Designing a helical minibinder against a DUF5666 domain

This site poses a problem of mixed chemistry. Its strands offer small, mostly nonpolar patches and exposed backbone, bordered by lysines, an arginine and a histidine, with an alanine-rich helix to one side. A binder must cover the nonpolar surface without leaving polar groups unpaired. The target is a DUF5666 domain-containing protein from unclassified Acidobacteriota, possibly just one domain of it. All structures and binding effects here are computed, not measured.

Target sequence: MLGEVVSVDPAGHTFTIKETVKGGEAKEVMFTFDEKGKVMVAGKPGRLEDLKAGDSVTVRYTEKDGNKVAQDLHVAKPAAAKAASK

Starting binder: SDEEELILRKLMIVRKIAAVDIIELDKEGKGKKAIEQAIEILEIAFPDKEINKRLAKKARKEADKIPPGDLKGYLNLLEKILEDYRKEYIKLLN

Predicted complex (target, then binder):
């Protein structure tokens, strides 16, 4: 799943993204972050609290008991992504 | 179509993440690792395993030709990879 970060609750181990969907309508999806999960920020290991609203993200996840459990995150900050496009 | 637009929007997100990864990792001589991470991101973004396997193999071969520190080379390769994904996935719509 791809999108932009809406909110992060590091203490609760959850985060919400705006999913990139067909038709251009935003869809908010909440994930539980797996404690053994991996966060990659600018290609290097990071933490869930590194996520901020507006970040671009890709999420690999599974579903468990109706919950989406995120196992891998790849994150780019808006300012760094804009600079990289030069 | 909505399907073509979705492909393009996914590729824009991949570009944002992968370009930053390339810039930061190539500072440490790890540009090839950044291309591997771009392949991982594309496998999350796009579902067809056979297309992804073929394009990843091509991407790895091209990355092997680029010396460490050749930032422009890796960024140009990223654009070629994204274009290959665009062409193949748009072709699936037809």
């Amino acid at each position: 799943m791809l999108g932009e970060v809406v909110s992060v609750d590091p203490a609760g181990h959850t985060f919400t993204i705006k999913e990139t969907v067909k038709g251009g309508e935003a869809k908010e999806v909440m994930f539980t972050f797996d404690e053994k999960g991996k966060v990659m920020v600018a290609g290097k290991p990071g933490r869930l609290e590194d996520l901020k609203a507006g970040d671009s993200v890709t999420v690999r996840y599974t579903e468990k008991d109706g919950n989406k459990v995120a196992q891998d995150l790849h994150v780019a900050k808006p300012a760094a992504a804009k600079a990289a496009s030069k | 179509s909505d399907e073509e637009e979705l492909i393009l929007r996914k590729l824009m997100i991949v570009r944002k993440i992968a370009a930053v990864d390339i810039i930061e990792l190539d500072k440490e001589g790890k540009g090839k690792k950044a291309i591997e991470q771009a392949i991982e991101i594309l496998e999350i973004a796009f579902p067809d395993k056979e297309i992804n396997k073929r394009l990843a193999k091509k991407a790895r071969k091209e990355a092997d030709k680029i010396p460490p520190g050749d930032l422009k080379g890796y960024l140009n390769l990223l654009e070629k990879i994204l274009e290959d994904y665009r062409k193949e996935y748009i072709k699936l719509l037809n």

The binder engages the target through its first two helices. Each variant is built on and compared with the template, the best design so far. Swaps come in threes, so their individual effects remain uncertain.

1. D2E+K10A+E24D alters the first helix, where Asp2 rests on target Lys22, Lys10 lies on target Leu2, and Glu24 grazes target Ala42. Relative to the template, the variant is predicted to be a much poorer binder. No reliable complex emerges. Alanine may leave Leu2 uncovered, but there are no contacts to confirm this.

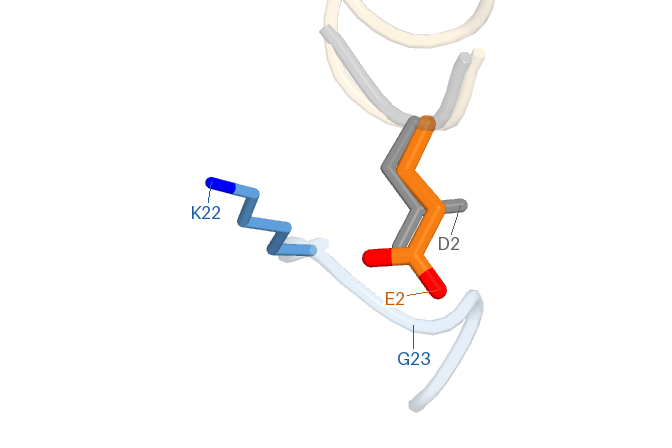
D2E is shown near target Lys22 and Gly23, with the old side chain gray, the new one orange and target residues blue. Dashes in these pictures mark polar contacts in a single prediction; the description keeps to bonds found in a majority of the models.

2. K16R+E28Q+I41T changes Lys16, against target Ala81; Glu28, salt-bridged to target Lys44; and Ile41, on target Thr58 and His74 in the second helix. The variant falls far short of the template in modelled binding. Its placement is uncertain, though neutral glutamine cannot keep the salt bridge.

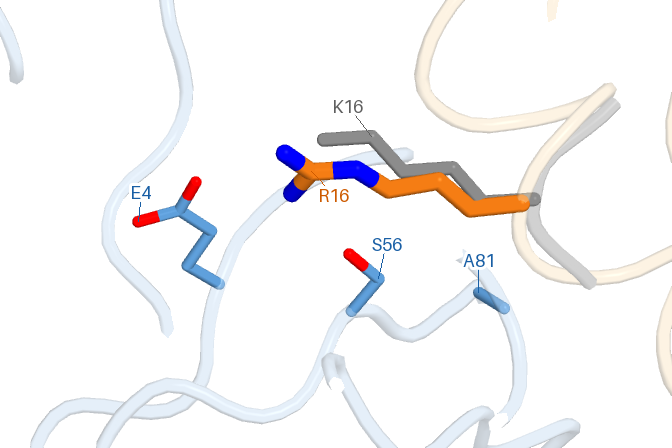
K16R is shown with target Glu4, Ser56 and Ala81.

3. R9L+I13V+V20A shortens three side chains. Arg9 lies on target Thr20 and hydrogen-bonds to the target's Val21 backbone, Ile13 covers target Leu2 and Thr20, and Val20 meets target Ala42, Ala80 and Ala81. Predicted binding is lower. Leu9 loses the hydrogen bond, Val13 keeps only Leu2, and Ala20 barely reaches the alanines, suggesting underfilled packing.

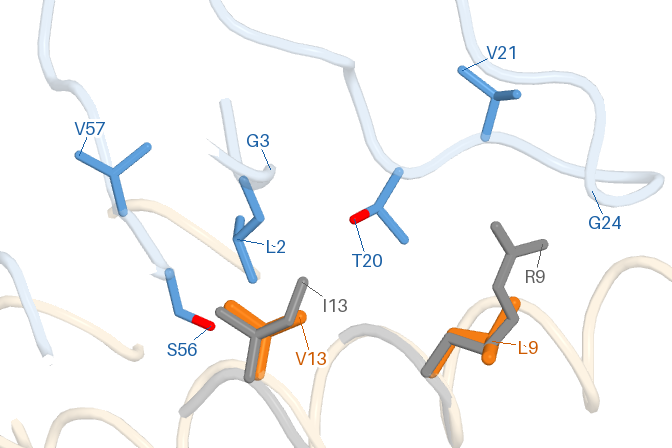
I13V and R9L are shown with target Leu2, Thr20 and Val21.

4. I13P+I23F+E24V replaces Ile13, on target Leu2 and Thr20; Ile23, on target Ala84; and Glu24, just brushing target Ala42. The result is predicted to be a poorer binder. Phe23 keeps Ala84 and Val24 gains target Lys44, but Pro13 and binder Leu6 both leave Thr20, and Arg9 loses its hydrogen bond. Proline probably distorts the helix.

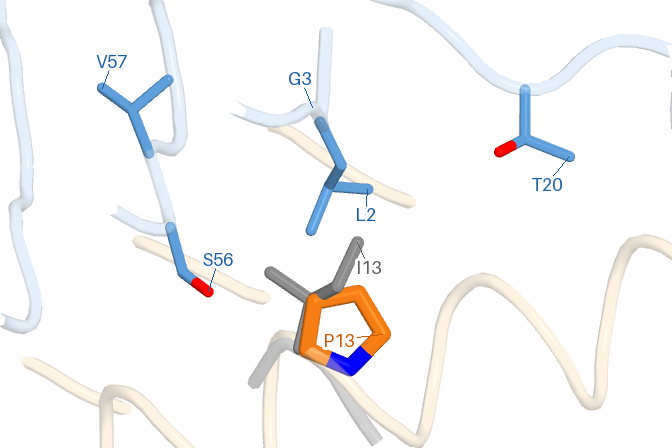
I13P is shown with target Leu2, Gly3 and Thr20.

5. V14T+V20L+E40P involves Val14, grazing target Leu2; Val20, among the target alanines; and Glu40, grazing target Lys38 and His74. The variant is computed to underperform the template badly. Leu20 loses Ala81, Pro40 makes no lasting contact, and binder Ile17 and Ile23 slip off target Ser56 and Ala84. Leucine may fit poorly, and proline may disturb the second helix.

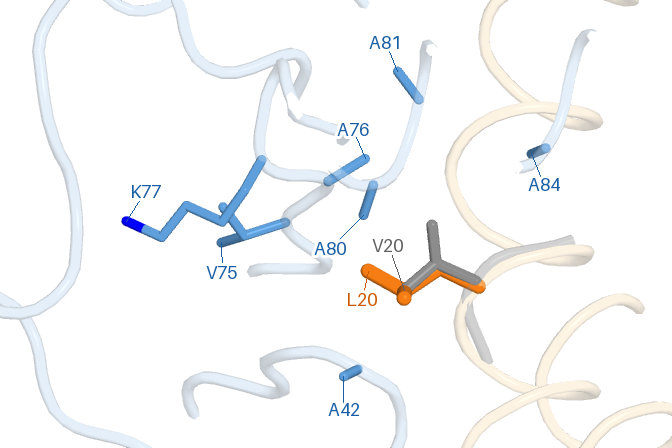
V20L is shown with target Ala42, Ala80 and Ala81.

6. L6V+K16N+V20T changes Leu6, which spans target Thr20, Val21 and Lys22, along with Lys16 and Val20, which both touch target Ala81. Modelled binding is much lower. Val6 reaches only Lys22, Asn16 makes glancing contacts, Thr20 of the binder loses Ala81, and Arg9's hydrogen bond disappears. Shorter or more polar side chains likely cover these nonpolar patches less well.

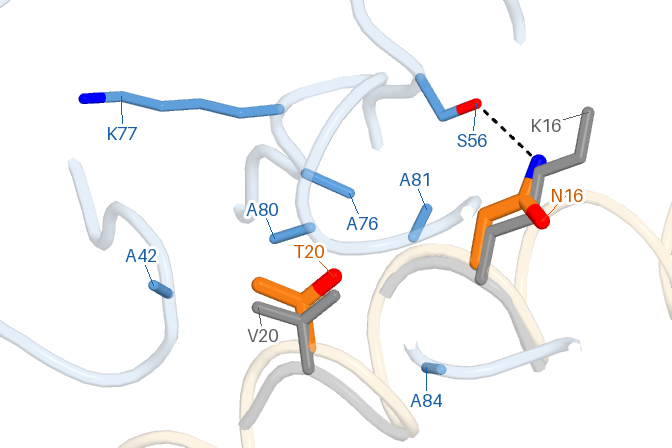
V20T and K16N are shown with target Ala42, Ala80 and Ala81.

7. R9H+I17Y+L25A replaces Arg9, at target Thr20 and Val21; Ile17, seated on target Ser56, Val57, His74 and Ala76; and Leu25, on target Gly43 and Lys44. This is predicted to make a far poorer binder. No dependable pose is found. Tyrosine may be too large for Ile17's central seat.

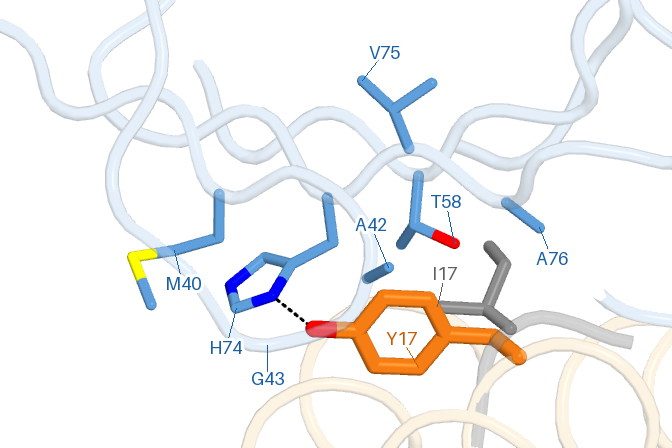
I17Y is shown with target Thr58, His74, Val75 and Ala76.

8. E3D+D21N+I23N changes Glu3, salt-bridged to target Lys22; Asp21, hydrogen-bonded to the target's Gly43 backbone; and Ile23, on target Ala84. The variant outperforms the template in predicted binding and replaces it, carrying all three swaps forward. Asp3 keeps the salt bridge, Asn21 keeps the hydrogen bond and adds target Ala42, and Asn23 only brushes Ala84. These modest changes do not clearly explain the gain.

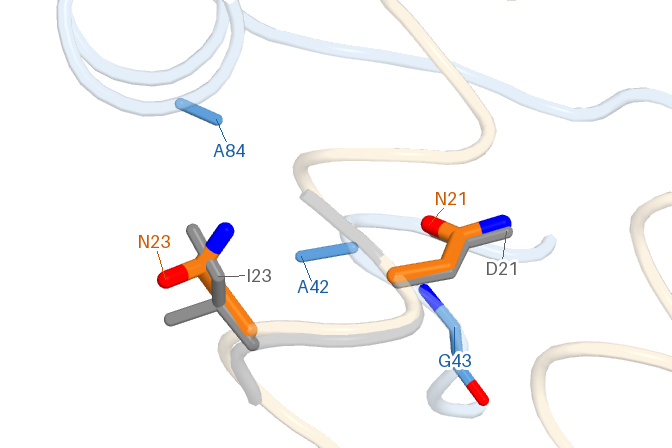
D21N and I23N are shown with target Ala42, Gly43 and Ala84.

9. D3E+A19E+N21Y alters Asp3, paired with target Lys22; Ala19, on target Ala84; and Asn21, at target Ala42 and Gly43. Computed binding drops sharply. Glu3 keeps the salt bridge, and Tyr21 trades the backbone hydrogen bond for one to target His74. Glu19 finds no partner, while binder Lys16 and Val20 lose their hold on the target helix, which the added bulk or charge may displace.

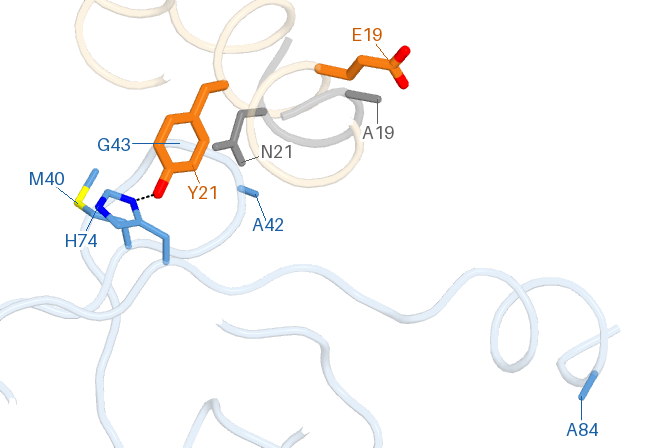
N21Y and A19E are shown with target Ala42, Gly43, His74 and Ala84.

10. N21M+L25F+E40Q replaces Asn21, bonded to target Gly43; Leu25, on target Gly43 and Lys44; and Glu40, grazing target His74. The variant is expected to be a much poorer binder. Met21 packs without the hydrogen bond, Phe25 loses Lys44, and Gln40 has no stable contact. A weaker grip on the Gly43 loop is a plausible cause.

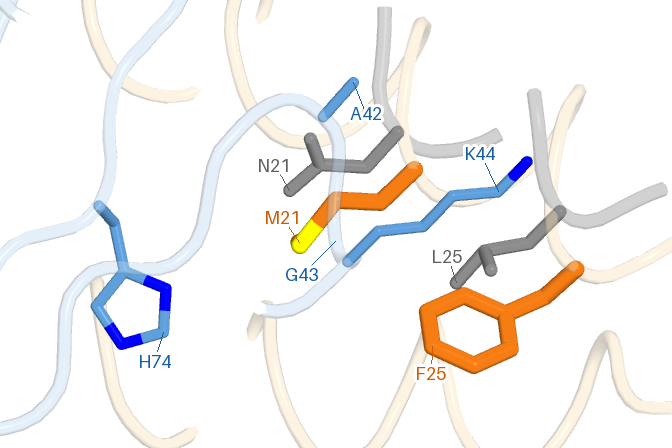
N21M and L25F are shown with target Ala42, Gly43 and Lys44.

11. R9E+E40D+I41K changes Arg9, at target Thr20 and Val21; Glu40, barely at target His74; and Ile41, on target Thr58 and His74. The variant trails the template by far in modelled binding, and its pose is unresolved. Glu9 cannot ordinarily donate a backbone-directed hydrogen bond, and Lys41 may be repelled by nearby target Arg60.

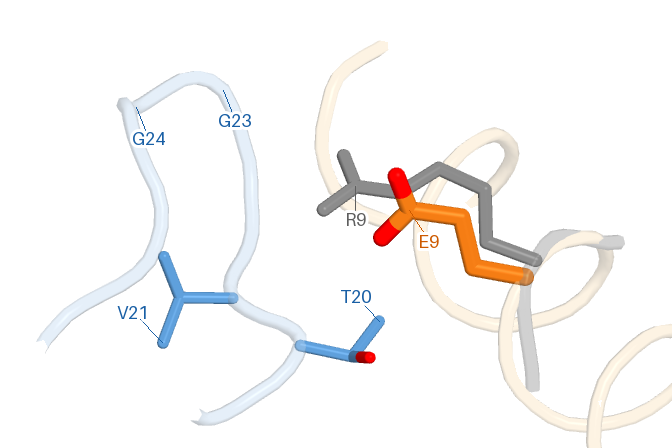
R9E is shown near target Thr20 and Val21, with the variant laid onto the earlier design's pose.

12. D3Y+I44F+A45Y puts aromatics in place of Asp3, paired with target Lys22; Ile44, on target Arg60; and Ala45, on target Leu2. Predicted binding is far lower, with no trustworthy complex. Tyrosine cannot form the salt bridge, and two adjacent rings may crowd the target strands.

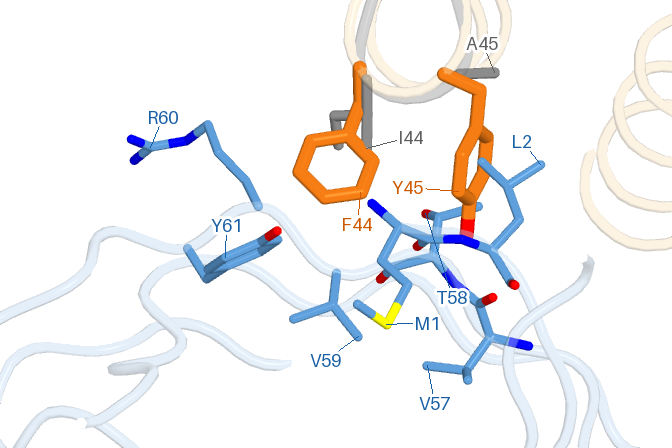
I44F and A45Y are shown near target Leu2, Thr58 and Arg60, with the variant laid onto the earlier design's pose.

13. D2Y+E40D+I41Q replaces Asp2, on target Lys22; Glu40, grazing target His74; and Ile41, on target Thr58 and His74. The variant is predicted to be a better binder and becomes the template, with all three swaps. Tyr2 stays on Lys22. Asp40 forms a salt bridge with target Arg60 and a hydrogen bond to His74, while Gln41 keeps the packing and hydrogen-bonds to Thr58. This polar network probably helps, although E40D did not rescue variant 11.

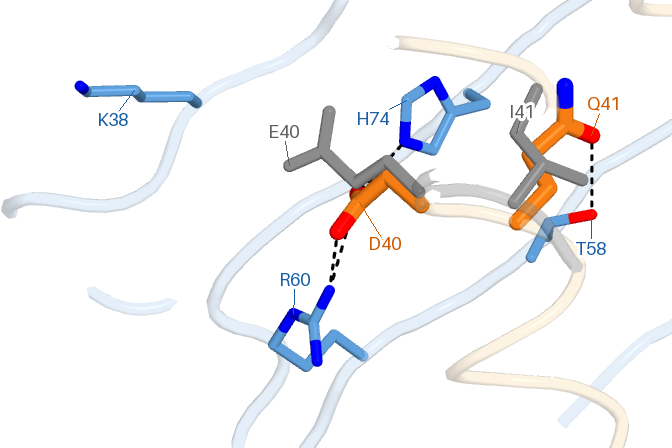
I41Q and E40D are shown with target Thr58, Arg60 and His74.

14. Y2L+I17M+E24D changes Tyr2, on target Lys22; Ile17, in its seat between target Ser56 and Ala76; and Glu24, grazing target Ala42. Modelled binding falls well below the template's, and no pose is convincing. Flexible methionine may fill the seat less well than isoleucine, but E24D also appears in variant 1 and could contribute.

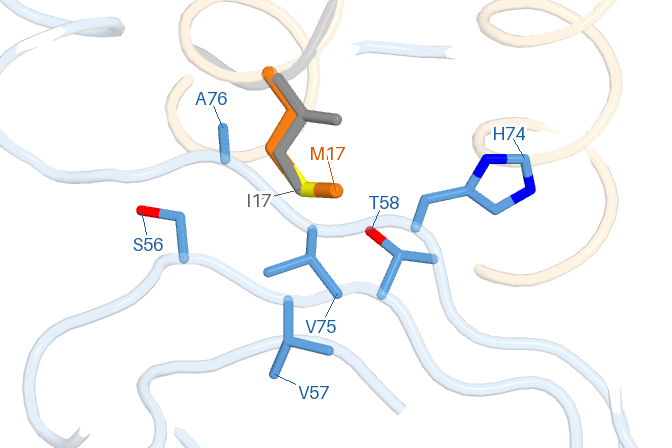
I17M is shown near target Ser56, Val57, His74 and Ala76, with the variant laid onto the earlier design's pose.

15. K10Y+E28F+Q41E replaces Lys10, now only brushing target Leu2; Glu28, paired with target Lys44; and Gln41, bonded to target Thr58. Computed binding is much lower, and the binder cannot be placed reliably. The Lys44 salt bridge is necessarily lost, and a second carboxylate beside Asp40 may be costly to bury.

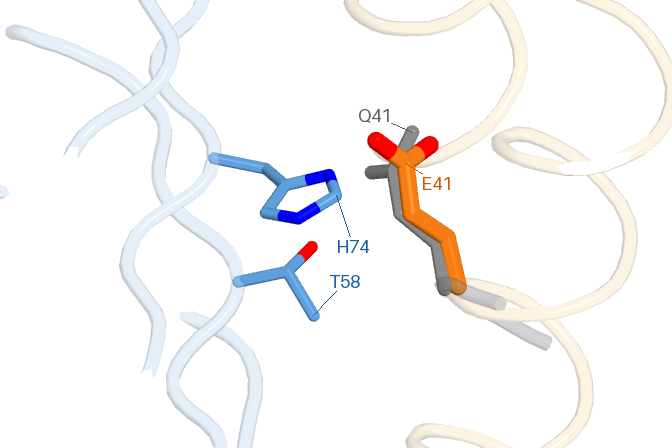
Q41E is shown with target Thr58 and His74.

16. D3Q+D40Q+Q41L alters Asp3, now barely at target Lys22, and the Asp40 and Gln41 pair, bonded to target Arg60, His74 and Thr58. This is predicted to give a far poorer binder. Gln3 has no lasting contact, Gln40 merely grazes His74, and Leu41 packs without a hydrogen bond. Dismantling the polar network is the likely cost.

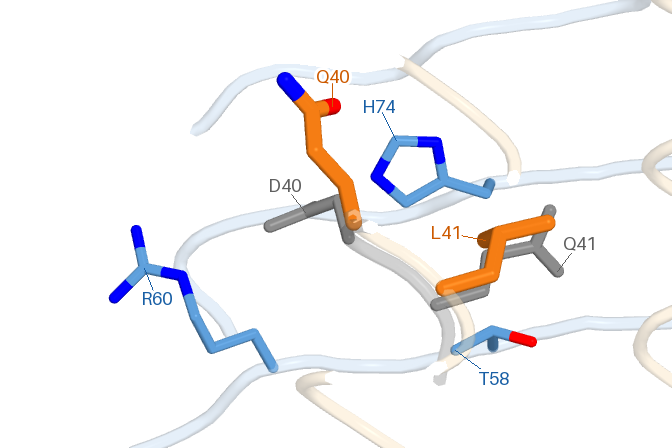
Q41L and D40Q are shown with target Thr58, Arg60 and His74.

17. R9H+N21H+Q37L changes Arg9, now simply resting on target Thr20, and Asn21 and Gln37, both hydrogen-bonded to the target's Gly43 backbone. The variant underperforms the template in predicted binding. His9 gains a hydrogen bond to Thr20 and His21 keeps the one to Gly43, but Leu37 retains only target His74, and binder Leu25 leaves target Lys44. The loop appears less well held.

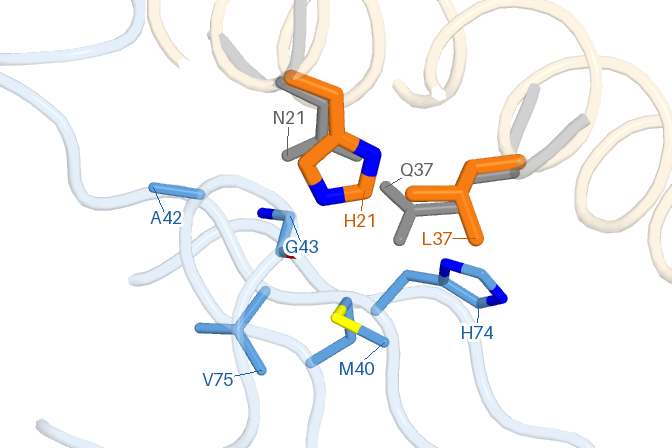
N21H and Q37L are shown with target Ala42, Gly43 and His74.

18. I13L+N21D+Q41M replaces Ile13, now on target Leu2 and Gly3; Asn21, at target Ala42 and Gly43; and Gln41, bonded to target Thr58. Predicted binding is about steady, and the template stays. Leu13 keeps its contacts, Asp21 keeps the backbone hydrogen bond, and Met41 packs without bonding to Thr58. That bond therefore seems dispensable here, which points to Asp40 as the larger loss in variant 16.

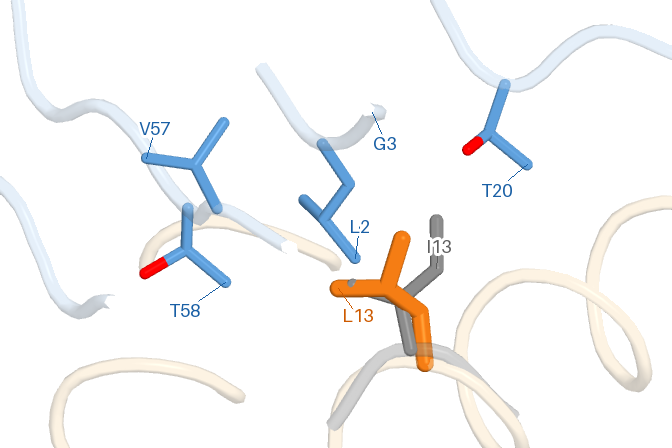
I13L is shown with target Leu2, Gly3 and Thr20.

The best design is variant 13, which carries D2Y+E3D+D21N+I23N+E40D+I41Q. It is predicted to bind far better than the start, through a confidently modelled interface.

Final binder: SYDEELILRKLMIVRKIAAVNINELDKEGKGKKAIEQAIDQLEIAFPDKEINKRLAKKARKEADKIPPGDLKGYLNLLEKILEDYRKEYIKLLN

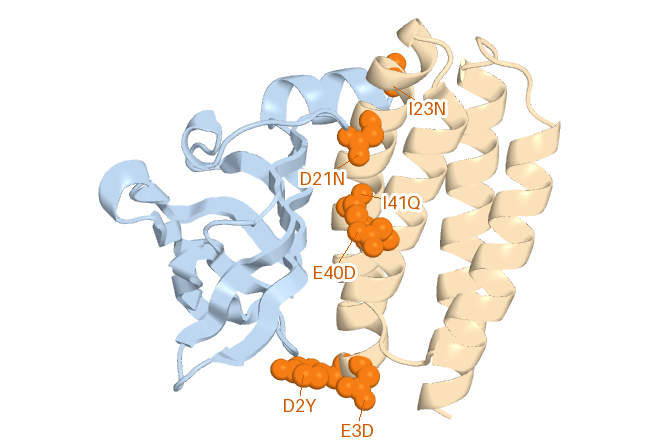
The final complex is shown with the target pale blue, the binder pale orange and side chains that differ from the start as orange spheres.

The predictions favor a closely fitted aliphatic stripe on the binder's first helix: Leu6 on target Val21, isoleucine or leucine at 13 on target Leu2 and Gly3, Ile17 on the strands around target Val57 and His74, and Val20 among the target alanines. At the target's Gly43 loop, they favor a small hydrogen-bonding residue at 21, asparagine or aspartate, supported by Gln37 and Leu25, with Glu28 pairing with target Lys44. On the second helix, they favor Asp40 facing target Arg60 and His74, beside a long, uncharged glutamine or methionine at 41.

The predictions disfavor variants with proline in either helix, a charge at 19 or 41, shorter side chains along the aliphatic stripe, or aromatics at 17, 21, 25, 44 and 45. Since no swap is tested alone, these preferences are inferred from combinations.